Mutating a nanobody against a phytoplasma GGDEF domain

The target was the GGDEF domain of the membrane protein-large ribosomal subunit bL9 fusion protein from Aster yellows witches'-broom phytoplasma.

Target sequence: KTLAIAMIAFDNLAESLIRYDLSEQSQIQGEYLSALSDYIEPYESYLKQLIDDRFLLLLNRQNLDKMLENKFSILDTIRNISHKYQLKVTLSMGIACWNLSYEKLATYSQNAIELAQKRGGDQVVVNIE

Starting nanobody, numbered sequentially: EVQLLESGGGEVQPGGSLRLSCAASGFTFSDYTMSWYRQAPGKQREWVSTIYTSGSTYYAESVKGRFTISRDNAKNTLYLQMSSLRAEDTAVYYCAAGRPPGPSIYAYGPGAQDYWGQGTLVTVKP

Predicted complex (target, then binder):
């Protein structure tokens, strides 16, 4: 029963929305969030919104393997929304899956998302086993 | 000095076949995960297929059963055999190479690709 922790961030979302009024910002943010939520729903997992445009996701190894198999199709979905609004918003994830304490898994997942972002975003970095 | 050079694109009738090649130089080809992406006019670049250093292959649902990715490490060449082509397959096809970031650390997605080719156009006539 192996747990995976994923840190998820929308790259450049807050900056991209500055030019919109509050109502439009809410609507656009809602579309991104709905896309993420819809992607995650089939995996019977736990998603918690953190500060800003960051999220924590808990899932099991079986569901991580399904995400690996579809090569994280959510990245394409987010880019399509961004294309619709002519924004440069992408998604980054850092995922850790090891037989470790929750604290160490969280650290590993945080290191993984930082690596994804340092490398330019629009990618998923997975630290597994 | 890194180059990824795609070839084999062209015009084809619906139901036809094409074989794309991507000649690689300037890096250790066998250390890299290789992928094909495509971009149709007015659309975002989308993932098509990936072949890992192990030889394991993966396909987008829209091309599964019709396209076959392969690699020849001795020739530093990536291939995409496309069959049963449809109008929706019309796009510029891009070769991409990404090195895994480290042991037990893997990267996925367009941002994970270290090198991109210039693309080769595939047109499936109506």
């Amino acid at each position: 029963k192996t747990l995976a922790i994923a840190m998820i961030a929308f790259d450049n979302l807050a900056e991209s929305l500055i030019r919109y009024d509050l109502s439009e910002q809410s609507q656009i943010q809602g579309e991104y969030l709905s896309a993420l939520s819809d992607y995650i729903e089939p995996y019977e997992s736990y998603l918690k919104q953190l500060i800003d445009d960051r999220f924590l996701l808990l899932l099991n190894r079986q569901n991580l393997d399904k995400m690996l198999e579809n090569k994280f199709s959510i990245l394409d979905t987010i880019r399509n929304i961004s294309h619709k609004y002519q924004l440069k918003v992408t998604l980054s994830m850092g995922i850790a899956c090891w037989n470790l304490s929750y604290e160490k898994l969280a650290t590993y997942s945080q290191n993984a998302i930082e690596l994804a972002q340092k490398r330019g975003g629009d990618q998923v970095v997975v630290n597994i086993e | 000095e890194v180059q990824l050079l795609e070839s084999g694109g062209g015009e084809v009738q619906p139901g036809g076949s094409l074989r794309l090649s991507c000649a690689a130089s300037g890096f250790t080809f066998s250390d890299y995960t290789m992928s094909w992406y495509r971009q149709a006019p007015g659309k975002q670049r989308e993932w098509v297929s990936t072949i890992y250093t192990s030889g394991s292959t993966y396909y987008a649902e829209s091309v599964k059963g019709r396209f076959t990715i392969s690699r020849d490490n001795a020739k530093n060449t990536l291939y995409l055999q496309m069959s049963s082509l449809r109008a929706e397959d019309t796009a510029v096809y891009y070769c991409a190479a990404g090195r895994p970031p480290g042991p037990s650390i893997y990267a996925y997605g367009p941002g994970a690709q270290d090198y991109w080719g210039q693309g080769t156009l595939v047109t499936v006539k109506p």

All structures and binding outcomes here were computed, and none was measured.

With I105T, P110H and A112T, all in CDR3, the first mutant likely ranked far below the starting baseline as a binder. Originally, Pro110 rested against the target's Arg79 and Asp122, Ala112 touched target Gln123 and hydrogen-bonded through its backbone to Arg119, and Ile105 made only glancing contact. The mutant could not be placed reliably on the target, and no single mutation could be blamed.

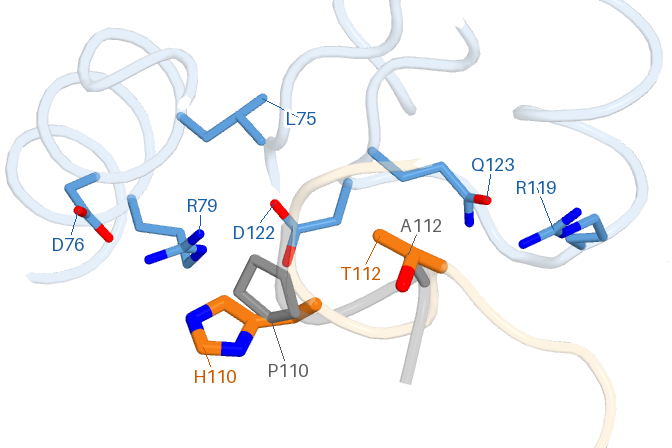
P110H and A112T near target Arg79, Arg119, Asp122 and Gln123, with old side chains in gray, new ones in orange and target residues in blue. The close-ups each come from a single predicted structure, whose polar contacts are dashed; the description keeps to bonds found in a majority of the models.

Y106W, in CDR3, left predicted affinity about unchanged and was set aside. Tryptophan kept the main-chain hydrogen bond to target Val126 but lost the tyrosine's packing against target Ile128. The backbone pairing, which either residue could supply, seemed to matter more than the ring contact.

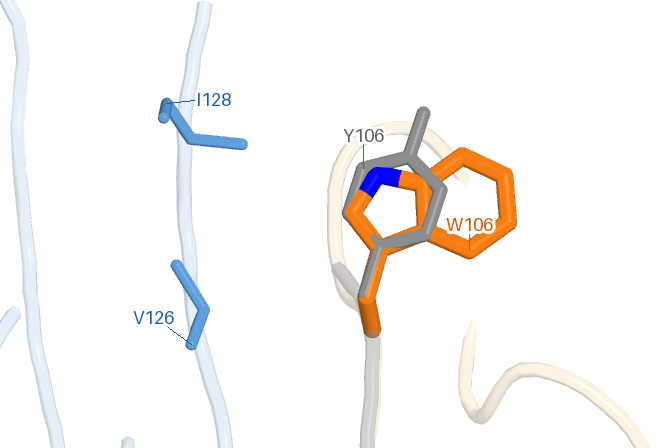
Y106W beside target Val126 and Ile128.

Relative to the baseline, A107L in CDR3 made the nanobody a slightly poorer predicted binder. Alanine had only grazed the target, whereas leucine packed against target Val125. Binder Gln44 also gained hydrogen bonds to target Arg79 and Asn80, and binder Ser104 gained one to the backbone of Ile128. These added contacts did not explain the decline.

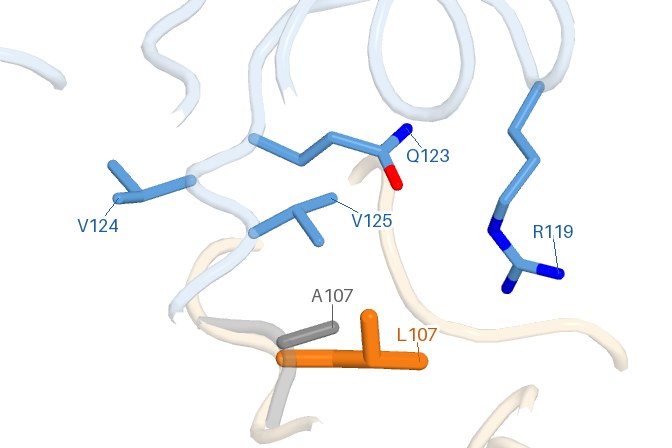
A107L near target Arg119, Gln123, Val124 and Val125.

With the CDR3 mutations Y106V, G109H and P110Q, the binder was predicted to fall far below the baseline. They replaced the ring on target Ile128, a glycine lying near target Leu75 and Asp122, and the proline on Arg79. No dependable bound structure emerged. Glycine allows tight turns and close approaches, so histidine may have fitted badly, but its effect was not isolated.

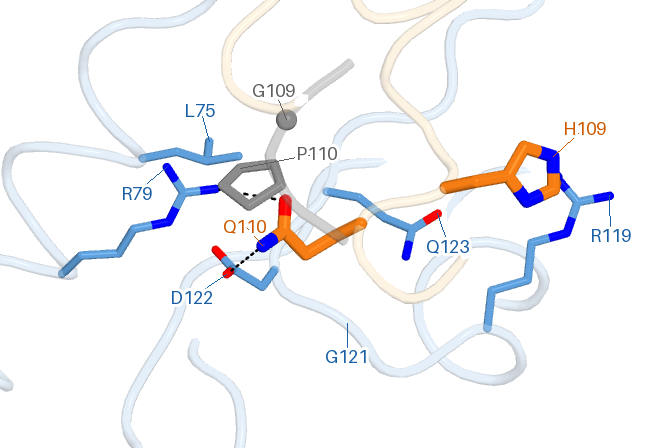
P110Q and G109H near target Leu75, Arg79 and Asp122.

T33I in CDR1, together with S104G and P110I in CDR3, raised predicted affinity, and this mutant became the baseline. Position 33 had no consistent contact before or after. Gly104 kept the main-chain bond to target Ile128 but gave up serine's contact with Trp98, and binder Tyr106 lost its packing on Ile128. Ile110 lay against target Arg79, without proline's contact with Asp122. Isoleucine may have suited the nonpolar stretch of the arginine side chain, but the contacts offered no clear explanation, and the credit belonged to the three mutations jointly.

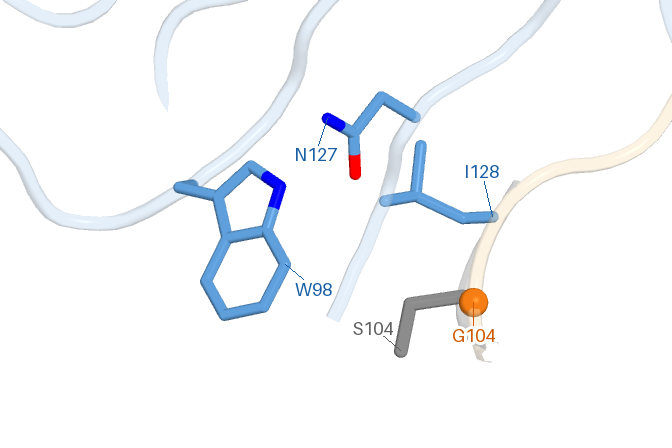
S104G beside target Trp98, Asn127 and Ile128.

Relative to this new baseline, P101Q in CDR3 gave an equivalent predicted binder and was not kept. Glutamine leaned on target Arg119 as proline had. Binder Tyr106 regained target Ile128, while binder Arg45 lost its backbone bond to Arg79 and binder Tyr58 lost its contact with Lys71. Proline's rigidity appeared dispensable here.

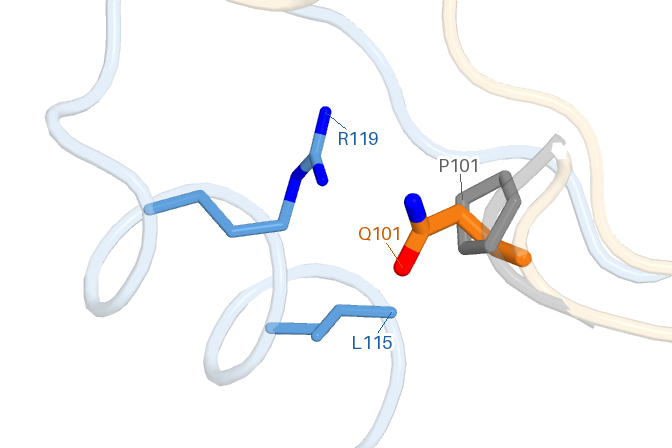
P101Q beside target Leu115 and Arg119.

With I105Q, the binder likely ranked alongside the baseline, which stayed in place. Glutamine preserved the packing against target Asn127 and added a hydrogen bond to it, as two amides readily can. Elsewhere, binder Pro101 gained contact with target Val125, and binder Arg45 lost its bond to Arg79. An exposed hydrogen bond largely replaces bonds to water, which may be why it brought no net benefit.

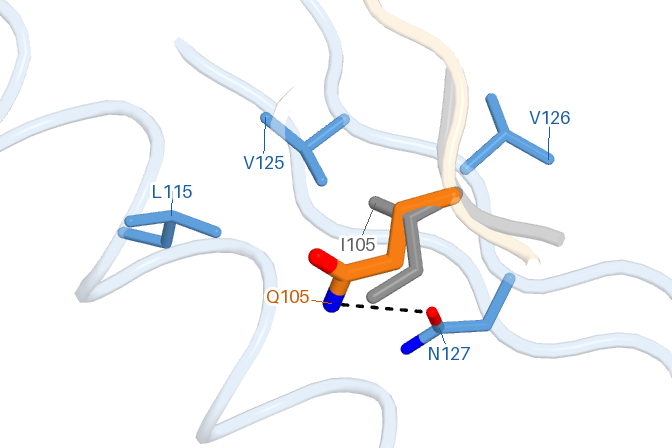
I105Q near target Leu115, Val125, Val126 and Asn127.

G104H, I105V and A112Y together lowered predicted affinity sharply. His104 kept the main-chain bond to target Ile128, added a hydrogen bond to that residue's backbone and packed against Trp98 and Glu129. The shorter Val105 only brushed target Asn127. Tyr112 made a backbone bond to target Arg119 but lost alanine's packing on Gln123. Binder Ile110 also came off target Arg79, although binder Asp114 gained a salt bridge to Arg119 and Tyr106 regained Ile128. One reading was that the bulky tyrosine disturbed the loop around positions 110 to 112 at a cost the new contacts could not repay.

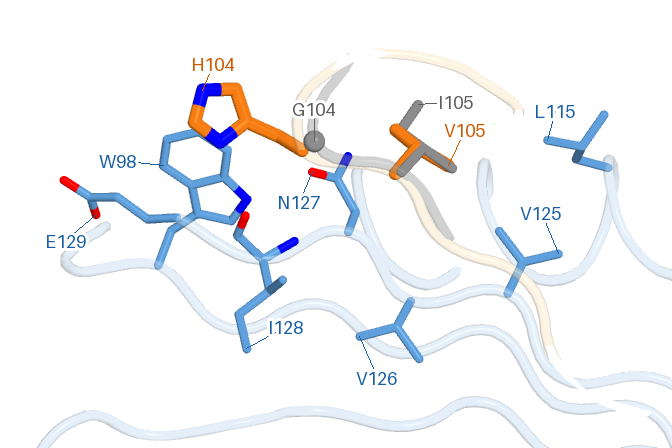
G104H and I105V near target Trp98, Asn127, Ile128 and Glu129.

Compared with the baseline, G104F made an equivalent binder in the model and was not adopted. Phenylalanine reached target Trp98 and retained the main-chain bond to Ile128. Binder Pro101 and Tyr106 picked up target Leu115 and Ile128 respectively, while binder Ile105 slipped off Asn127. There was evidently room for a ring, but aromatic packing gave no net gain.

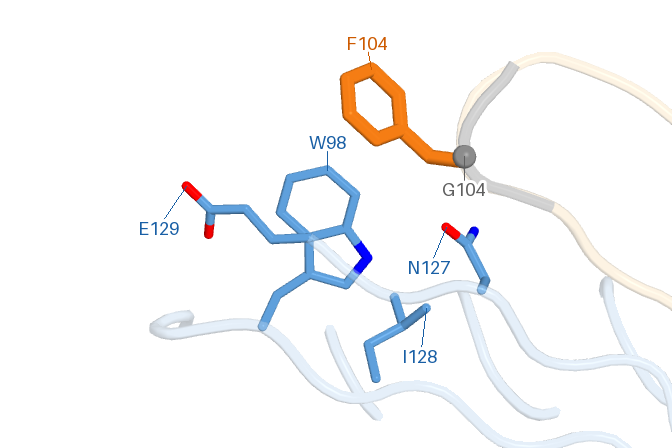
G104F beside target Trp98, Asn127, Ile128 and Glu129.

With A107V, G111R and A112Q, all in CDR3, the binder likely ranked far below the baseline. Gly111 had used its backbone to hydrogen-bond to target Asp122 and Gln123, Ala112 had sat against Gln123, and Ala107 had skimmed the same strand. The mutant's placement was too uncertain to assign contacts. Enlarging three small residues so near the target plausibly kept the loop from seating.

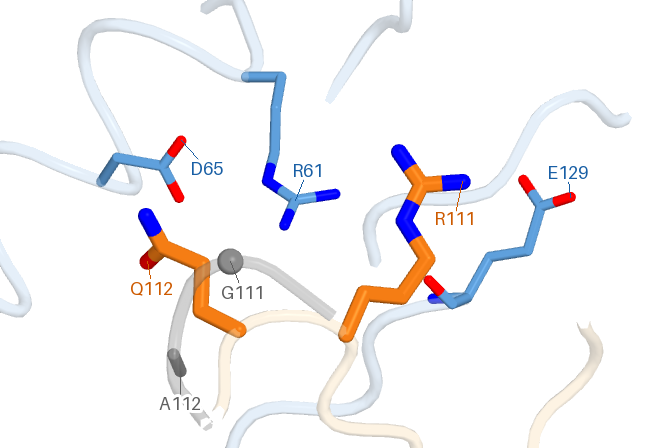
G111R and A112Q, with the old binder laid onto the new pose and target Arg61, Asp65 and Glu129 drawn.

G104L kept predicted affinity about the same, so glycine stayed. Like phenylalanine, leucine touched target Trp98 and preserved the main-chain bond to Ile128, while binder Tyr106 gained Ile128 and Ile105 lost Asn127. Binder Lys64 formed a salt bridge with target Glu69, and binder Arg45 lost its bond to Arg79. Again, covering the tryptophan with a nonpolar group seemed insufficient.

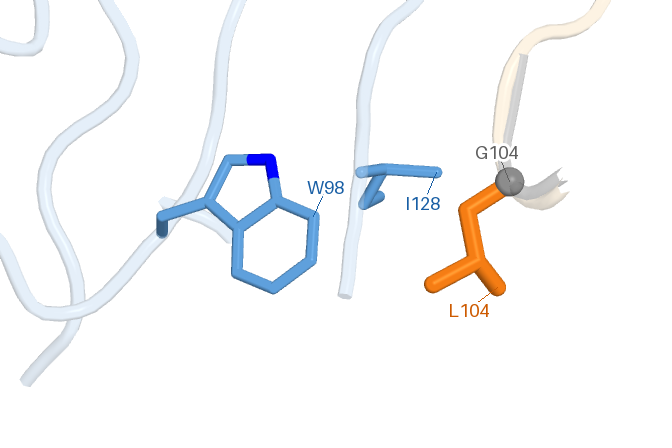
G104L beside target Trp98 and Ile128.

Relative to the baseline, I105T gave an equivalent predicted binder and was also left out. The smaller threonine fell short of packing against target Asn127, while binder Gln44 gained a hydrogen bond to the backbone of target Arg79. Position 105 thus looked tolerant, suggesting that the first mutant had suffered more from P110H, A112T or both, although the baseline had since changed.

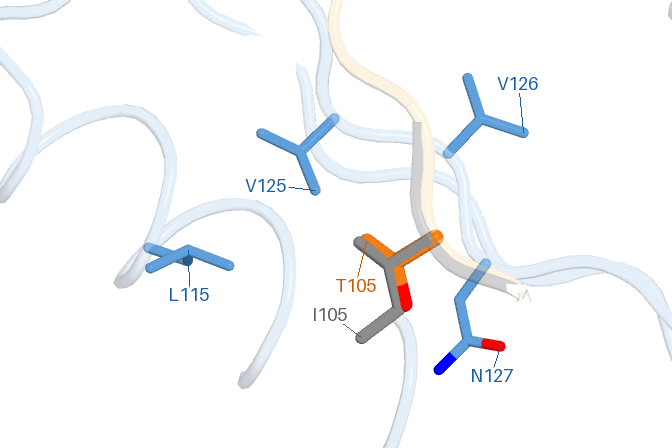
I105T near target Leu115, Val125, Val126 and Asn127.

With Y108E in CDR3, the binder likely ranked above the baseline, and it was carried forward. Tyrosine had lain against target Leu68, Lys71, Phe72 and Val126. Glutamate kept the contacts with Lys71 and Phe72 and the main-chain bond to target Val124, and it formed a salt bridge with Lys71. Binder Thr50 also met that lysine, and Tyr106 returned to target Ile128. Pairing with the positive charge probably outweighed the loss of some nonpolar contact.

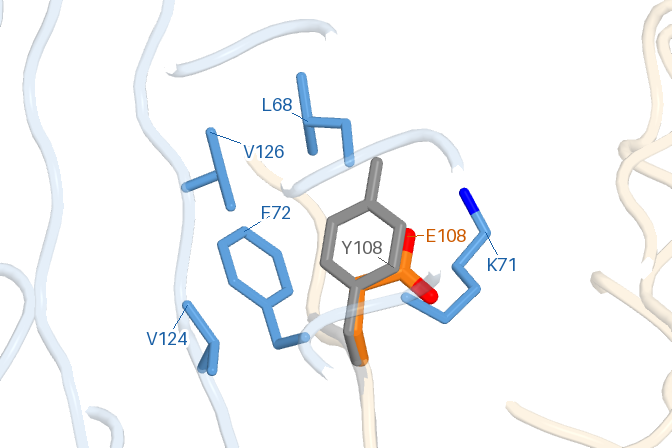
Y108E among target Leu68, Lys71, Phe72, Val124 and Val126.

G104H, E108Y and I110A together lowered predicted affinity. His104 engaged target Trp98 and the backbone of Ile128. Tyr108 recovered its broader packing but forfeited the salt bridge, and Ala110 scarcely reached target Arg79. The binder's framework gained contacts with target Asp76 and Asn80, while binder Thr50, Tyr58 and Ile105 lost theirs with Lys71, Glu69 and Asn127. The missing charge and the shortened side chain at 110 were both plausible causes.

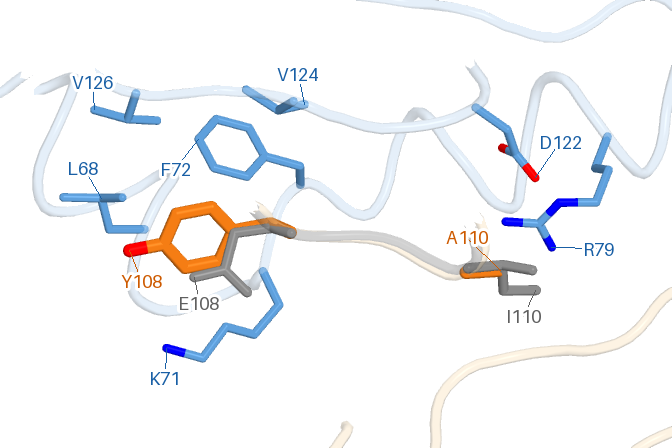
E108Y and I110A near target Lys71, Phe72, Arg79 and Asp122.

Against the same baseline, P101Y, A107Y and E108T made a far poorer predicted binder. Pro101 and Ala107 had been in only light contact near target Arg119, and Glu108 had paired with target Lys71. No trustworthy complex was obtained. Crowding at 107, where leucine had already been slightly unfavorable, may have compounded the loss of the charge.

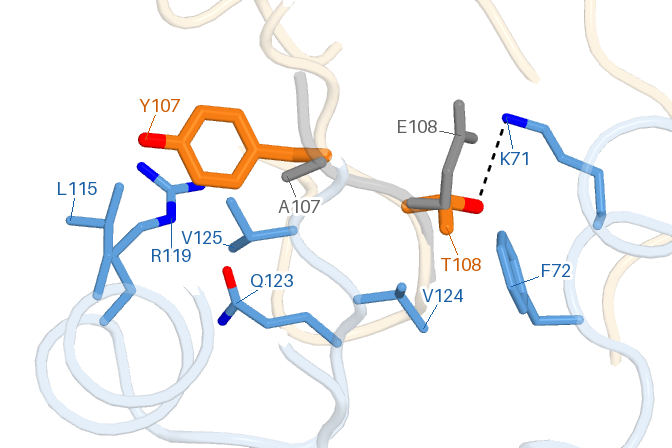
E108T and A107Y near target Lys71, Phe72, Val124 and Val125.

G104H alone raised predicted affinity and was kept. In the Glu108 baseline, Gly104 had hardly engaged the target. Histidine packed against target Trp98, restored the main-chain bond to Ile128 and added a side-chain hydrogen bond to that residue's backbone. Phenylalanine and leucine, tried in an earlier baseline, could not make this last bond, which may explain the difference. The two poorer mutants containing His104 had therefore probably suffered from their other mutations.

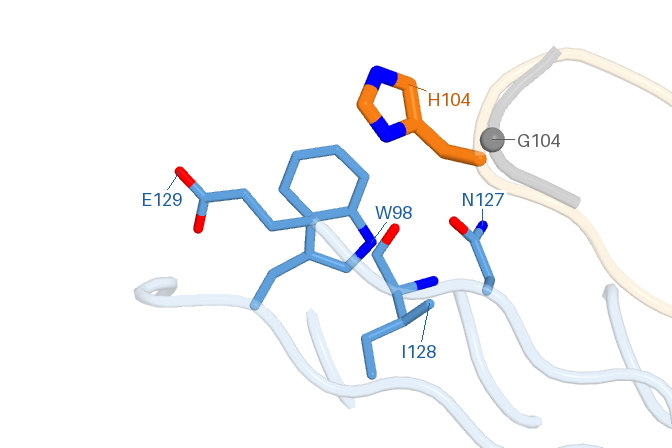
G104H beside target Trp98, Asn127, Ile128 and Glu129.

This mutant was the best overall. It differed from the start by T33I, S104H, Y108E and P110I, had a confidently modelled interface and was predicted to bind far better.

Final sequence: EVQLLESGGGEVQPGGSLRLSCAASGFTFSDYIMSWYRQAPGKQREWVSTIYTSGSTYYAESVKGRFTISRDNAKNTLYLQMSSLRAEDTAVYYCAAGRPPGPHIYAEGIGAQDYWGQGTLVTVKP

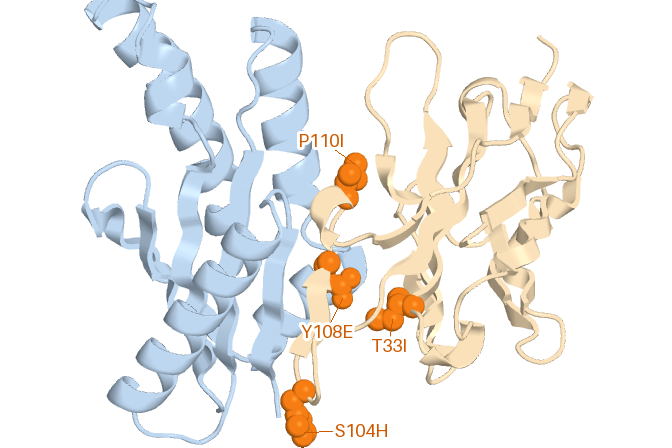
The final complex, with the target in pale blue, the binder in pale orange and side chains that differ from the start as orange spheres.

The predictions favored a CDR3 that ran along the target's strand, with the backbones of binder residues 104, 106, 108 and 111 bonded to target Ile128, Val126, Val124 and Asp122 respectively. Around it, binder Trp47, Thr50 and Tyr52 gathered on target Lys71, Tyr58 touched Glu69, and framework Gln44 and Arg45 held the target helix at His83 and Arg79.

Among side chains, the predictions preferred histidine at 104, which could both pack and hydrogen-bond, and glutamate at 108 beside target Lys71, although the final model showed that pair packing without the salt bridge. Isoleucine at 110 against target Arg79 looked suitable but was never tested alone. Positions 101 and 105 tolerated polar replacements, and 106 accepted another aromatic ring. The main thing to avoid appeared to be bulk at Ala107, Gly109, Gly111 and Ala112: every mutant that enlarged one of them was predicted to bind less well, though only position 107 was changed in isolation.